User: The target is a bacterial DUF1579 domain-containing protein: MNEFDFLHGSWGVANRRLTAPLGSGPATWTEFPGHAVVRPLFGGAGNIDEITFPTLGRQGVTLRLFDRETECWSIHWSDSRTGRLDPPVVGGFTRDRGDFHGEDTYDGRPIGVHFTWHRLGPDTARWEQEFSSDGGRTWELNWTMDFTRSGCAGA
The starting minibinder has 63 residues: MTEKERLQQQIRQAKEAIAIMERIVRWAEDNRVNPKYAKAAVRFLKKILREVQRKLRELEAAE

The two are predicted to dock like this:
Amino acid sequence: MNEFDFLHGSWGVANRRLTAPLGSGPATWTEFPGHAVVRPLFGGAGNIDEITFPTLGRQGVTLRLFDRETECWSIHWSDSRTGRLDPPVVGGFTRDRGDFHGEDTYDGRPIGVHFTWHRLGPDTARWEQEFSSDGGRTWELNWTMDFTRSGCAGA
Amino acid sequence: MTEKERLQQQIRQAKEAIAIMERIVRWAEDNRVNPKYAKAAVRFLKKILREVQRKLRELEAAE
Repeated sequence: MNEFDFLHGSWGVANRRLTAPLGSGPATWTEFPGHAVVRPLFGGAGNIDEITFPTLGRQGVTLRLFDRETECWSIHWSDSRTGRLDPPVVGGFTRDRGDFHGEDTYDGRPIGVHFTWHRLGPDTARWEQEFSSDGGRTWELNWTMDFTRSGCAGA
Repeated sequence: MTEKERLQQQIRQAKEAIAIMERIVRWAEDNRVNPKYAKAAVRFLKKILREVQRKLRELEAAE
């Protein structure tokens, strides 16, 4: 239930995102900065973050909650462009790698969603998003975030 | 930090999270998006908030 404690605090975020996932257009990657502030909830059994993407004029909110009965985390994302709170992804950590799965739609089609979290050090972390349009047989990486702690010193 | 101070901090943090999630409910309504999941998150956070508030009252009553 303390597996996301490493993420508390302020972060600079280097984003790389595929503009046309699942073959919806040319495979072009864009890069853009982000700034995230992650606040603890319930002594670390949850957290909420606000991330801004200044070059895009957009922001996001993530709510992460630990379920004591299942011993799993749920991760809930909302983009300011839509105002939609996405269906959650659910999973947990094995040592320094967290894997979280859910389902959603993309361009009217059902997809699988996979988040991977990597705890790399006290001041560095990485997040990855993959989609599957074939029931989890193959996965396409479409967004990465590289976190570097900012503002106050991490620990 | 005392247990009382920890519970008070958790209450403040939960109220902040509820306010953020209620903003998402408003964003969904403004964009004609079904706020179902955001409203569920608000209800869950409010349930937890009430439980932490109850624990604080019990701690204070034992003082």
Where do they meet?

Model: Two binder helices cover a largely hydrophobic site, including the target's strand residues Leu41, Ile48, Val61, Leu63 and Leu65 and its loop residues Phe42, Gly83, Arg84, Leu85 and Pro87. All structures and binding changes here are predicted, not measured.

User: Does binding survive A28K with N31Q intact?

Model: No, it is predicted to weaken sharply. In the binder's first helix, Ala28 grazes the target's Gly83, while Asn31 makes no lasting contact. The mutant has no reliable bound structure. Lysine may crowd the target loop, but the two substitutions cannot be judged separately.

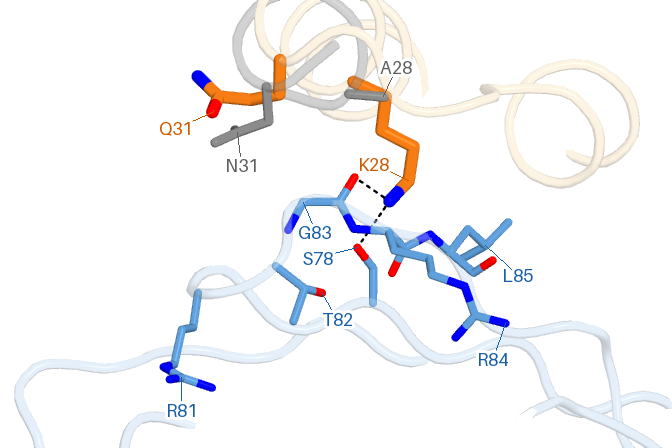
A28K and N31Q near the target's Gly83 and Arg84, with old side chains gray, new ones orange and target residues blue. Each close-up shows one of several predicted models, with close polar atoms joined by dashes; a bond that most other predictions lack is treated as absent in the text.

User: Were the binder to carry F44M and L45R, how would it fare?

Model: Likely far worse than the parent sequence. On the second helix, Phe44 rests on the target's Leu65, and Leu45 on its Phe42 and Leu63. The mutant cannot be placed with confidence. Burying arginine's charge is a plausible cause, though Met44 may contribute.

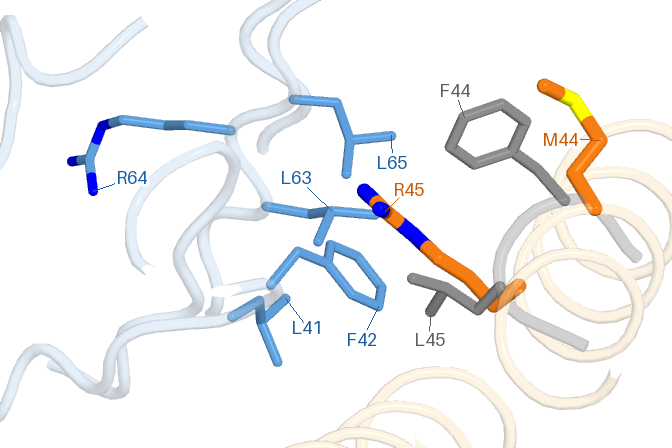
F44M and L45R overlaid on the parent pose, near the target's Phe42, Leu63 and Leu65.

User: What is the expected affinity change for the L45I mutant?

Model: A predicted increase. Isoleucine keeps leucine's contacts with the target's Phe42 and Leu63, and the binder's Met21 gains one with the target's Ile48. Branching nearer the backbone may fit this nonpolar patch more snugly. L45I enters the parent sequence.

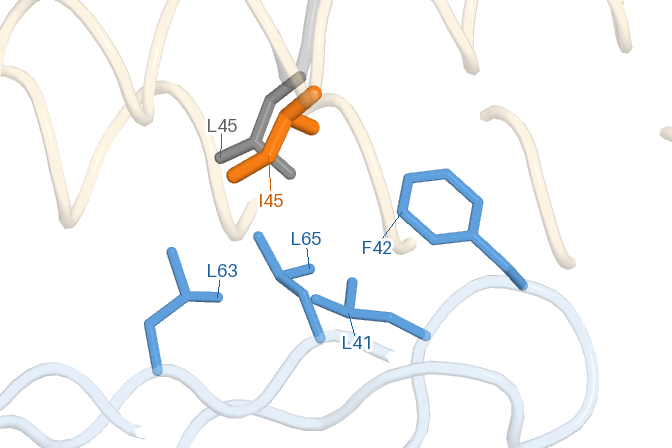
L45I beside the target's Phe42 and Leu63.

User: Say we put I45W into the binder. Gain, loss, or no real change?

Model: A large predicted loss. Where isoleucine sits against the target's Phe42 and Leu63, tryptophan yields no convincing complex. It is hydrophobic too, but its double ring is probably too big.

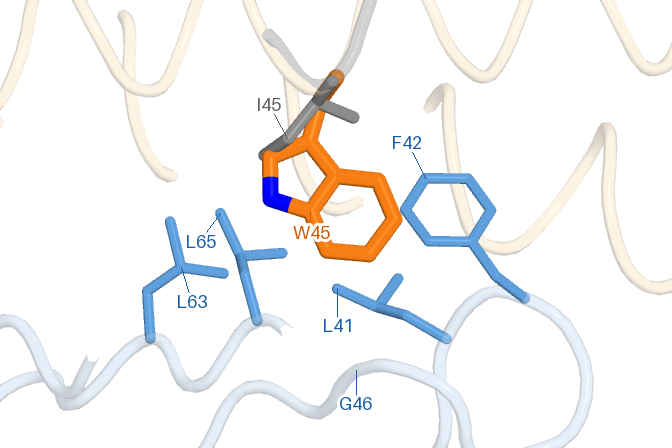
I45W overlaid on the parent pose, near the target's Phe42, Leu63 and Leu65.

User: Does binding hold up with I48M in the binder?

Model: Yes, and it is predicted to improve. Both side chains reach from the second helix to the target's Phe42, and flexible methionine may settle better on that ring. Elsewhere, the binder's Tyr37 picks up the target's Asp86 and Pro88, and its Trp27 trades the target's Ser80 for Thr82. The binder's Met21 leaves the target's Ile48, and its Arg23 loses a salt bridge to the target's Glu50. I48M is carried forward.

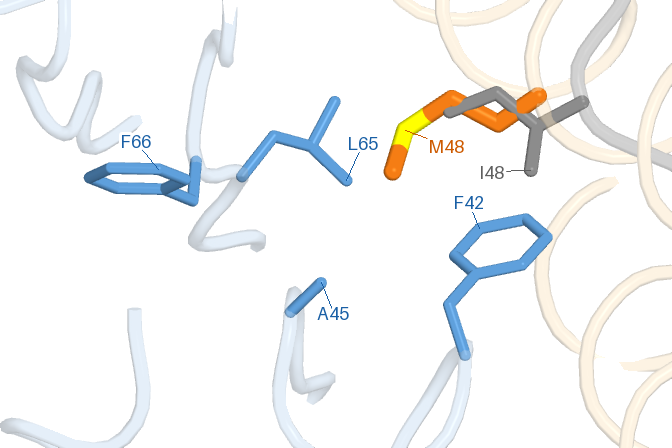
I48M near the target's Phe42, Ala45 and Leu65.

User: How would a Q13M mutant compare with the parent sequence?

Model: Likely far worse. On the first helix, Gln13 lies against the target's Pro40. Methionine meets the target's Arg39 instead, and the binder's Ala17 loses the target's Ile48. The helix may shift, though these small changes hardly explain so large a drop.

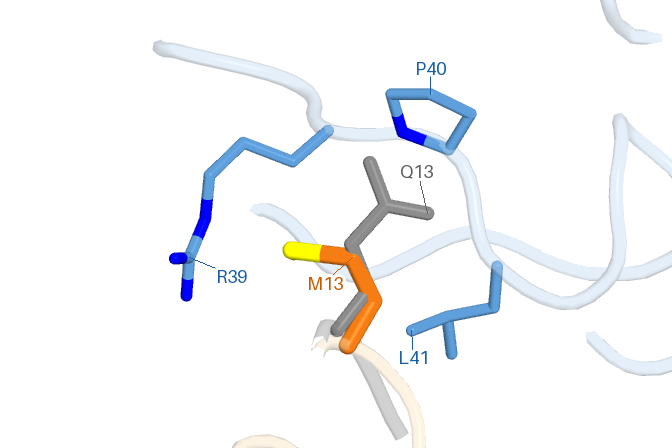
Q13M beside the target's Arg39 and Pro40.

User: What affinity change is expected from Q10E with Q13E?

Model: None to speak of is predicted. On the first helix, Glu10 keeps glutamine's contact with the target's Phe42, while Glu13 loosens from the target's Pro40, only brushing it, Leu41 and Phe42. Glutamate is about glutamine's size, and its charge may stay solvated here. Neither substitution is kept.

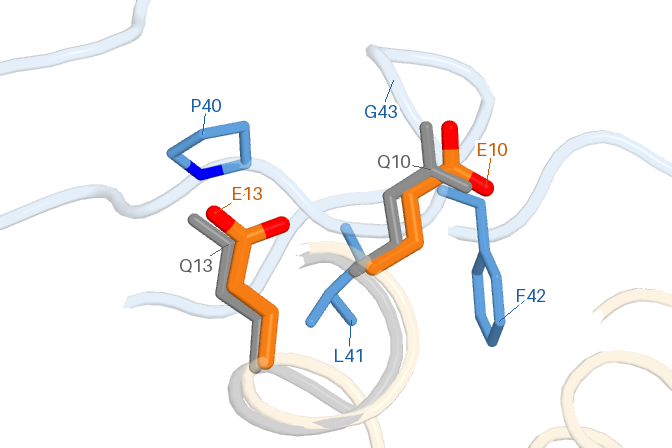
Q10E and Q13E near the target's Pro40, Leu41 and Phe42.

User: Suppose we introduce A14W. Gain, loss, or no real change?

Model: A heavy loss is predicted. Ala14, on the first helix, tucks its methyl group against the target's Phe42. With tryptophan no dependable binding mode emerges, suggesting that the helix passes too close to admit a large side chain.

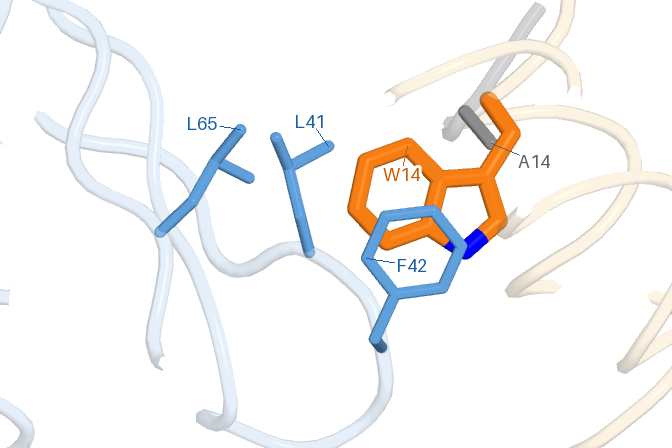
A14W overlaid on the parent pose, near the target's Leu41 and Phe42.

User: Does binding survive A17K?

Model: No, modelled binding weakens greatly. Ala17, a turn further along, nestles against the target's Leu41 and Ile48, whereas the mutant's position is uncertain. A long, charged side chain probably suits neither the space nor its oily lining.

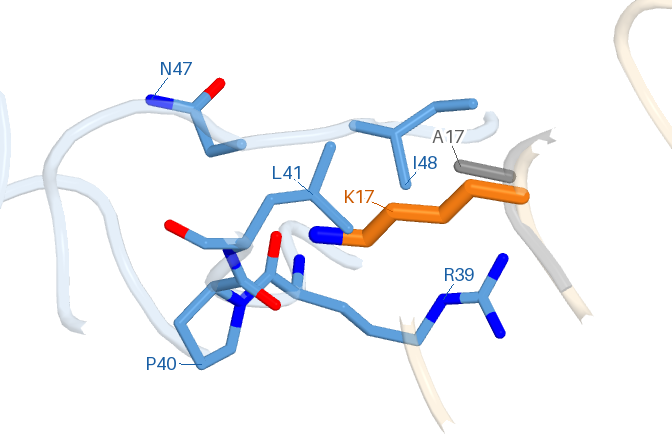
A17K overlaid on the parent pose, near the target's Leu41 and Ile48.

User: Were the binder to carry I45Q, how would it do?

Model: Likely much worse. In the parent sequence, Ile45 touches the target's Phe42, Leu63 and Leu65, but glutamine gives no trustworthy pose. Its modest size points to polarity as the problem, since a buried amide would give up hydrogen bonds to water.

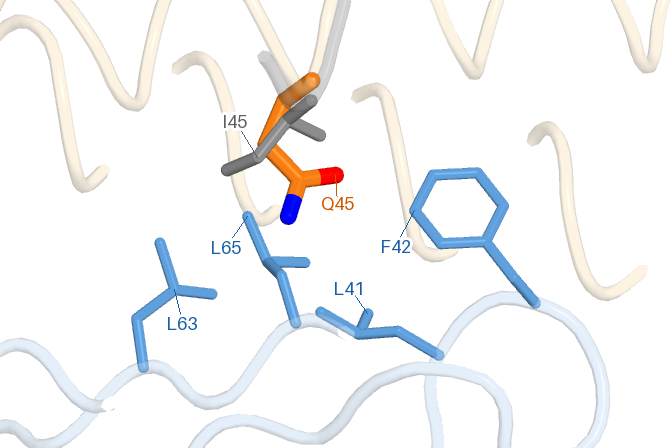
I45Q overlaid on the parent pose, among the target's Phe42, Leu63 and Leu65.

User: What is the expected affinity change for V33I with F44Q?

Model: A large predicted increase. In the binder's loop, Ile33 leans on the target's Arg84 as valine does. Gln44 retains phenylalanine's contact with the target's Leu65 but drops one with Asp67. The binder's Met48 now reaches that Leu65, while its Trp27 and Tyr37 lose the target's Thr82 and Leu85, respectively. Removing the ring may make room for Met48, but neither substitution can be credited alone. Both join the parent sequence.

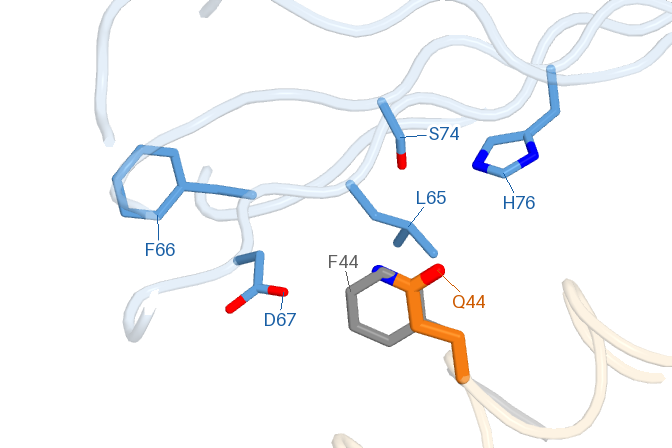
F44Q near the target's Leu65, Asp67 and His76.

User: Say we make A17P. Gain, loss, or no real change?

Model: No real change is predicted. Like alanine, proline contacts the target's Leu41 and Ile48. The binder's Ile24 swaps the target's Val61 for Leu85, and its Trp27 and Met48 add the target's Thr82 and Ala45, respectively. Proline often strains a helix, but being compact and nonpolar may compensate. The parent sequence keeps Ala17.

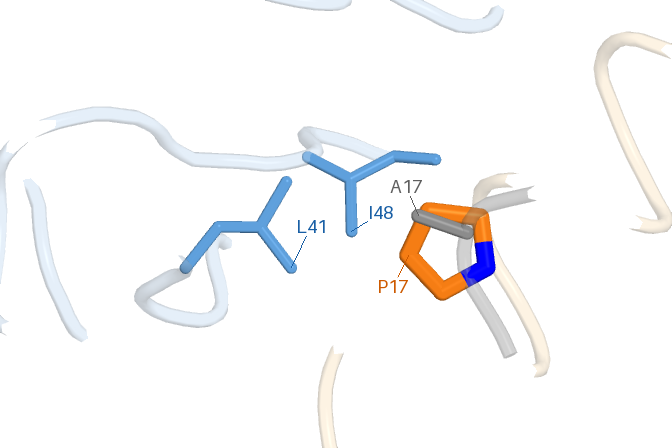
A17P beside the target's Leu41 and Ile48.

User: Does binding come through I20W intact?

Model: No, it is expected to weaken severely. Ile20, on the first helix, covers the target's Ile48 and Val61, while tryptophan meets its Glu50 and Val61. The binder's Ala17 and Ile24 also lose the target's Ile48 and Val61, respectively, as though the ring props the helix away.

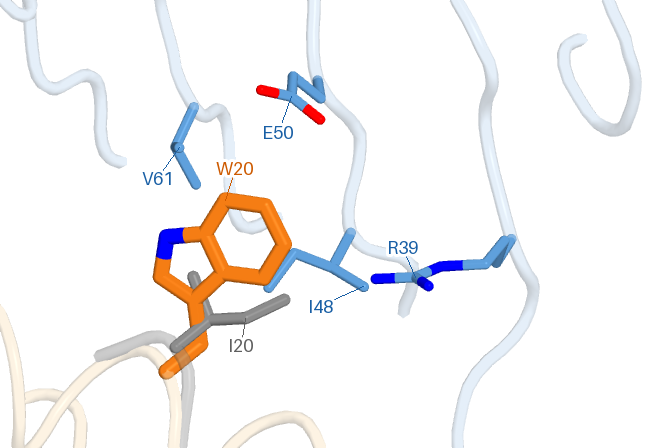
I20W near the target's Ile48, Glu50 and Val61.

User: With I20K and Y37F, how would the binder fare?

Model: Likely worse than the parent sequence. Lys20 still touches the target's Ile48 and Val61 and adds a salt bridge to its Glu50. On the second helix, Phe37 keeps tyrosine's contacts with the target's Asp86, Pro87 and Pro88 and adds Leu85. The added contacts do not explain the decline. Partly burying lysine may cost more than the bridge repays, or tyrosine's hydroxyl may matter.

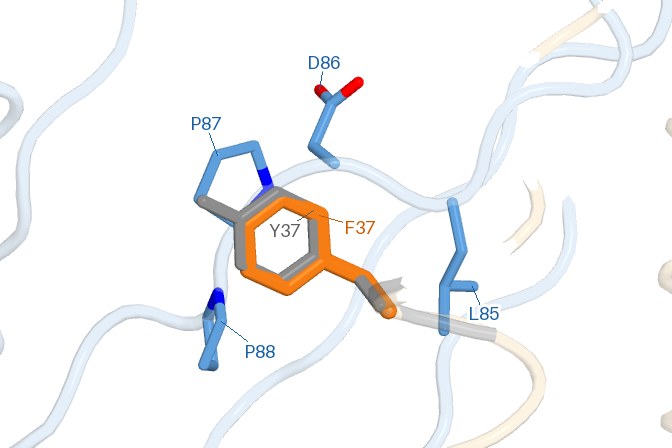
Y37F beside the target's Leu85, Asp86, Pro87 and Pro88.

User: What should I45Y with M48L do to affinity?

Model: The prediction is a steep decrease. The binder's Ile45 and Met48 share the target's Phe42 and Leu65, and the mutant finds no well-defined placement. Tyrosine may be too bulky, as tryptophan seems to be, although leucine's part is unresolved.

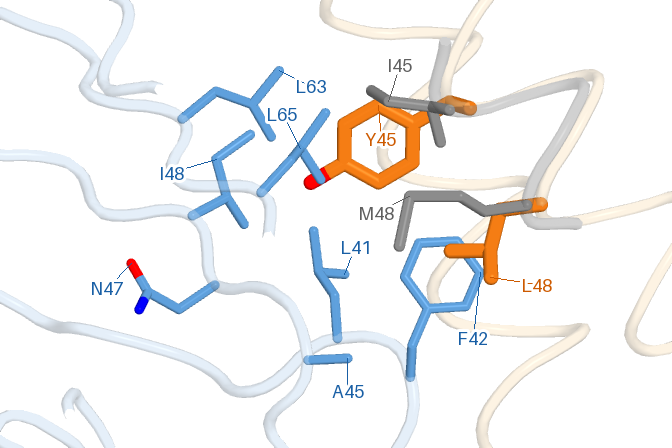
I45Y and M48L overlaid on the parent pose, near the target's Phe42, Leu63 and Leu65.

User: Say we engineer in A14L. Gain, loss, or no real change?

Model: A large computed loss. Alanine fits against the target's Phe42, but leucine leaves no credible complex. Together with A14W, this suggests that even a medium-sized hydrophobic side chain exceeds the space.

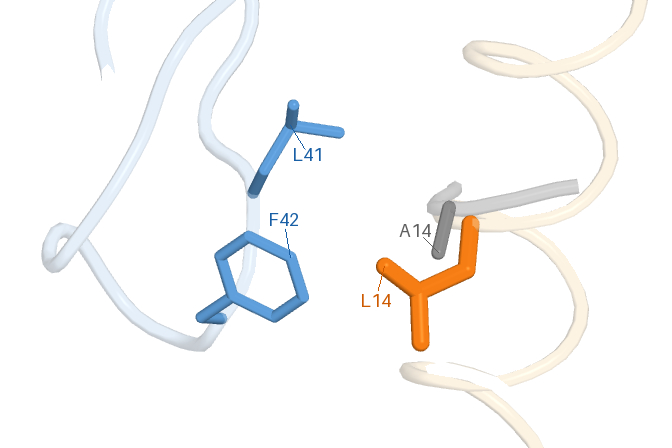
A14L overlaid on the parent pose, beside the target's Leu41 and Phe42.

User: Which design ranks highest overall?

Model: The one carrying V33I, F44Q, L45I and I48M. It has a confidently modelled interface and is predicted to bind far better than the start.
Its sequence is: MTEKERLQQQIRQAKEAIAIMERIVRWAEDNRINPKYAKAAVRQIKKMLREVQRKLRELEAAE

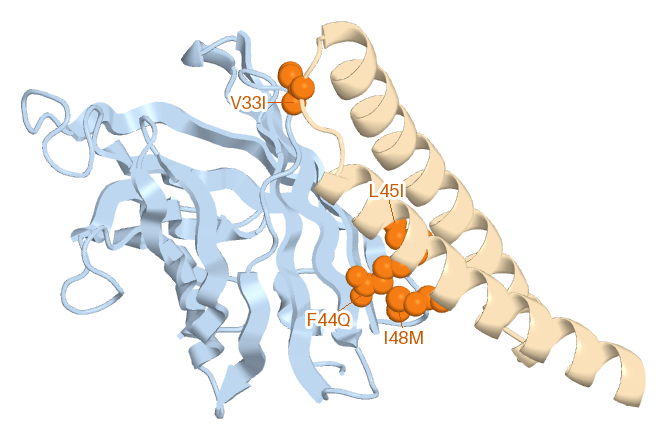
The final complex, with the target pale blue, the binder pale orange and the side chains changed from the start as orange spheres.

User: What does this target want from a binder?

Model: The predictions favor closely fitted nonpolar side chains. Around the target's Phe42, Leu63 and Leu65, that means isoleucine at binder position 45 and methionine at 48. Along the first helix, they favor alanine at 14, a compact residue at 17, and isoleucine at 20 over the target's Ile48 and Val61. The binder's Trp27, Ile33, Tyr37 and Ala38 cover the target loop from Gly83 to Pro88, and Ile33 and Gln44 are favored as a pair.

Glutamates at binder positions 10 and 13 appear tolerated together. The predictions argue against methionine at 13, extra bulk at 14, 20 or 45, lysine at 17 and polar side chains at 45. Lysine at 20 is also suspect, even with its salt bridge.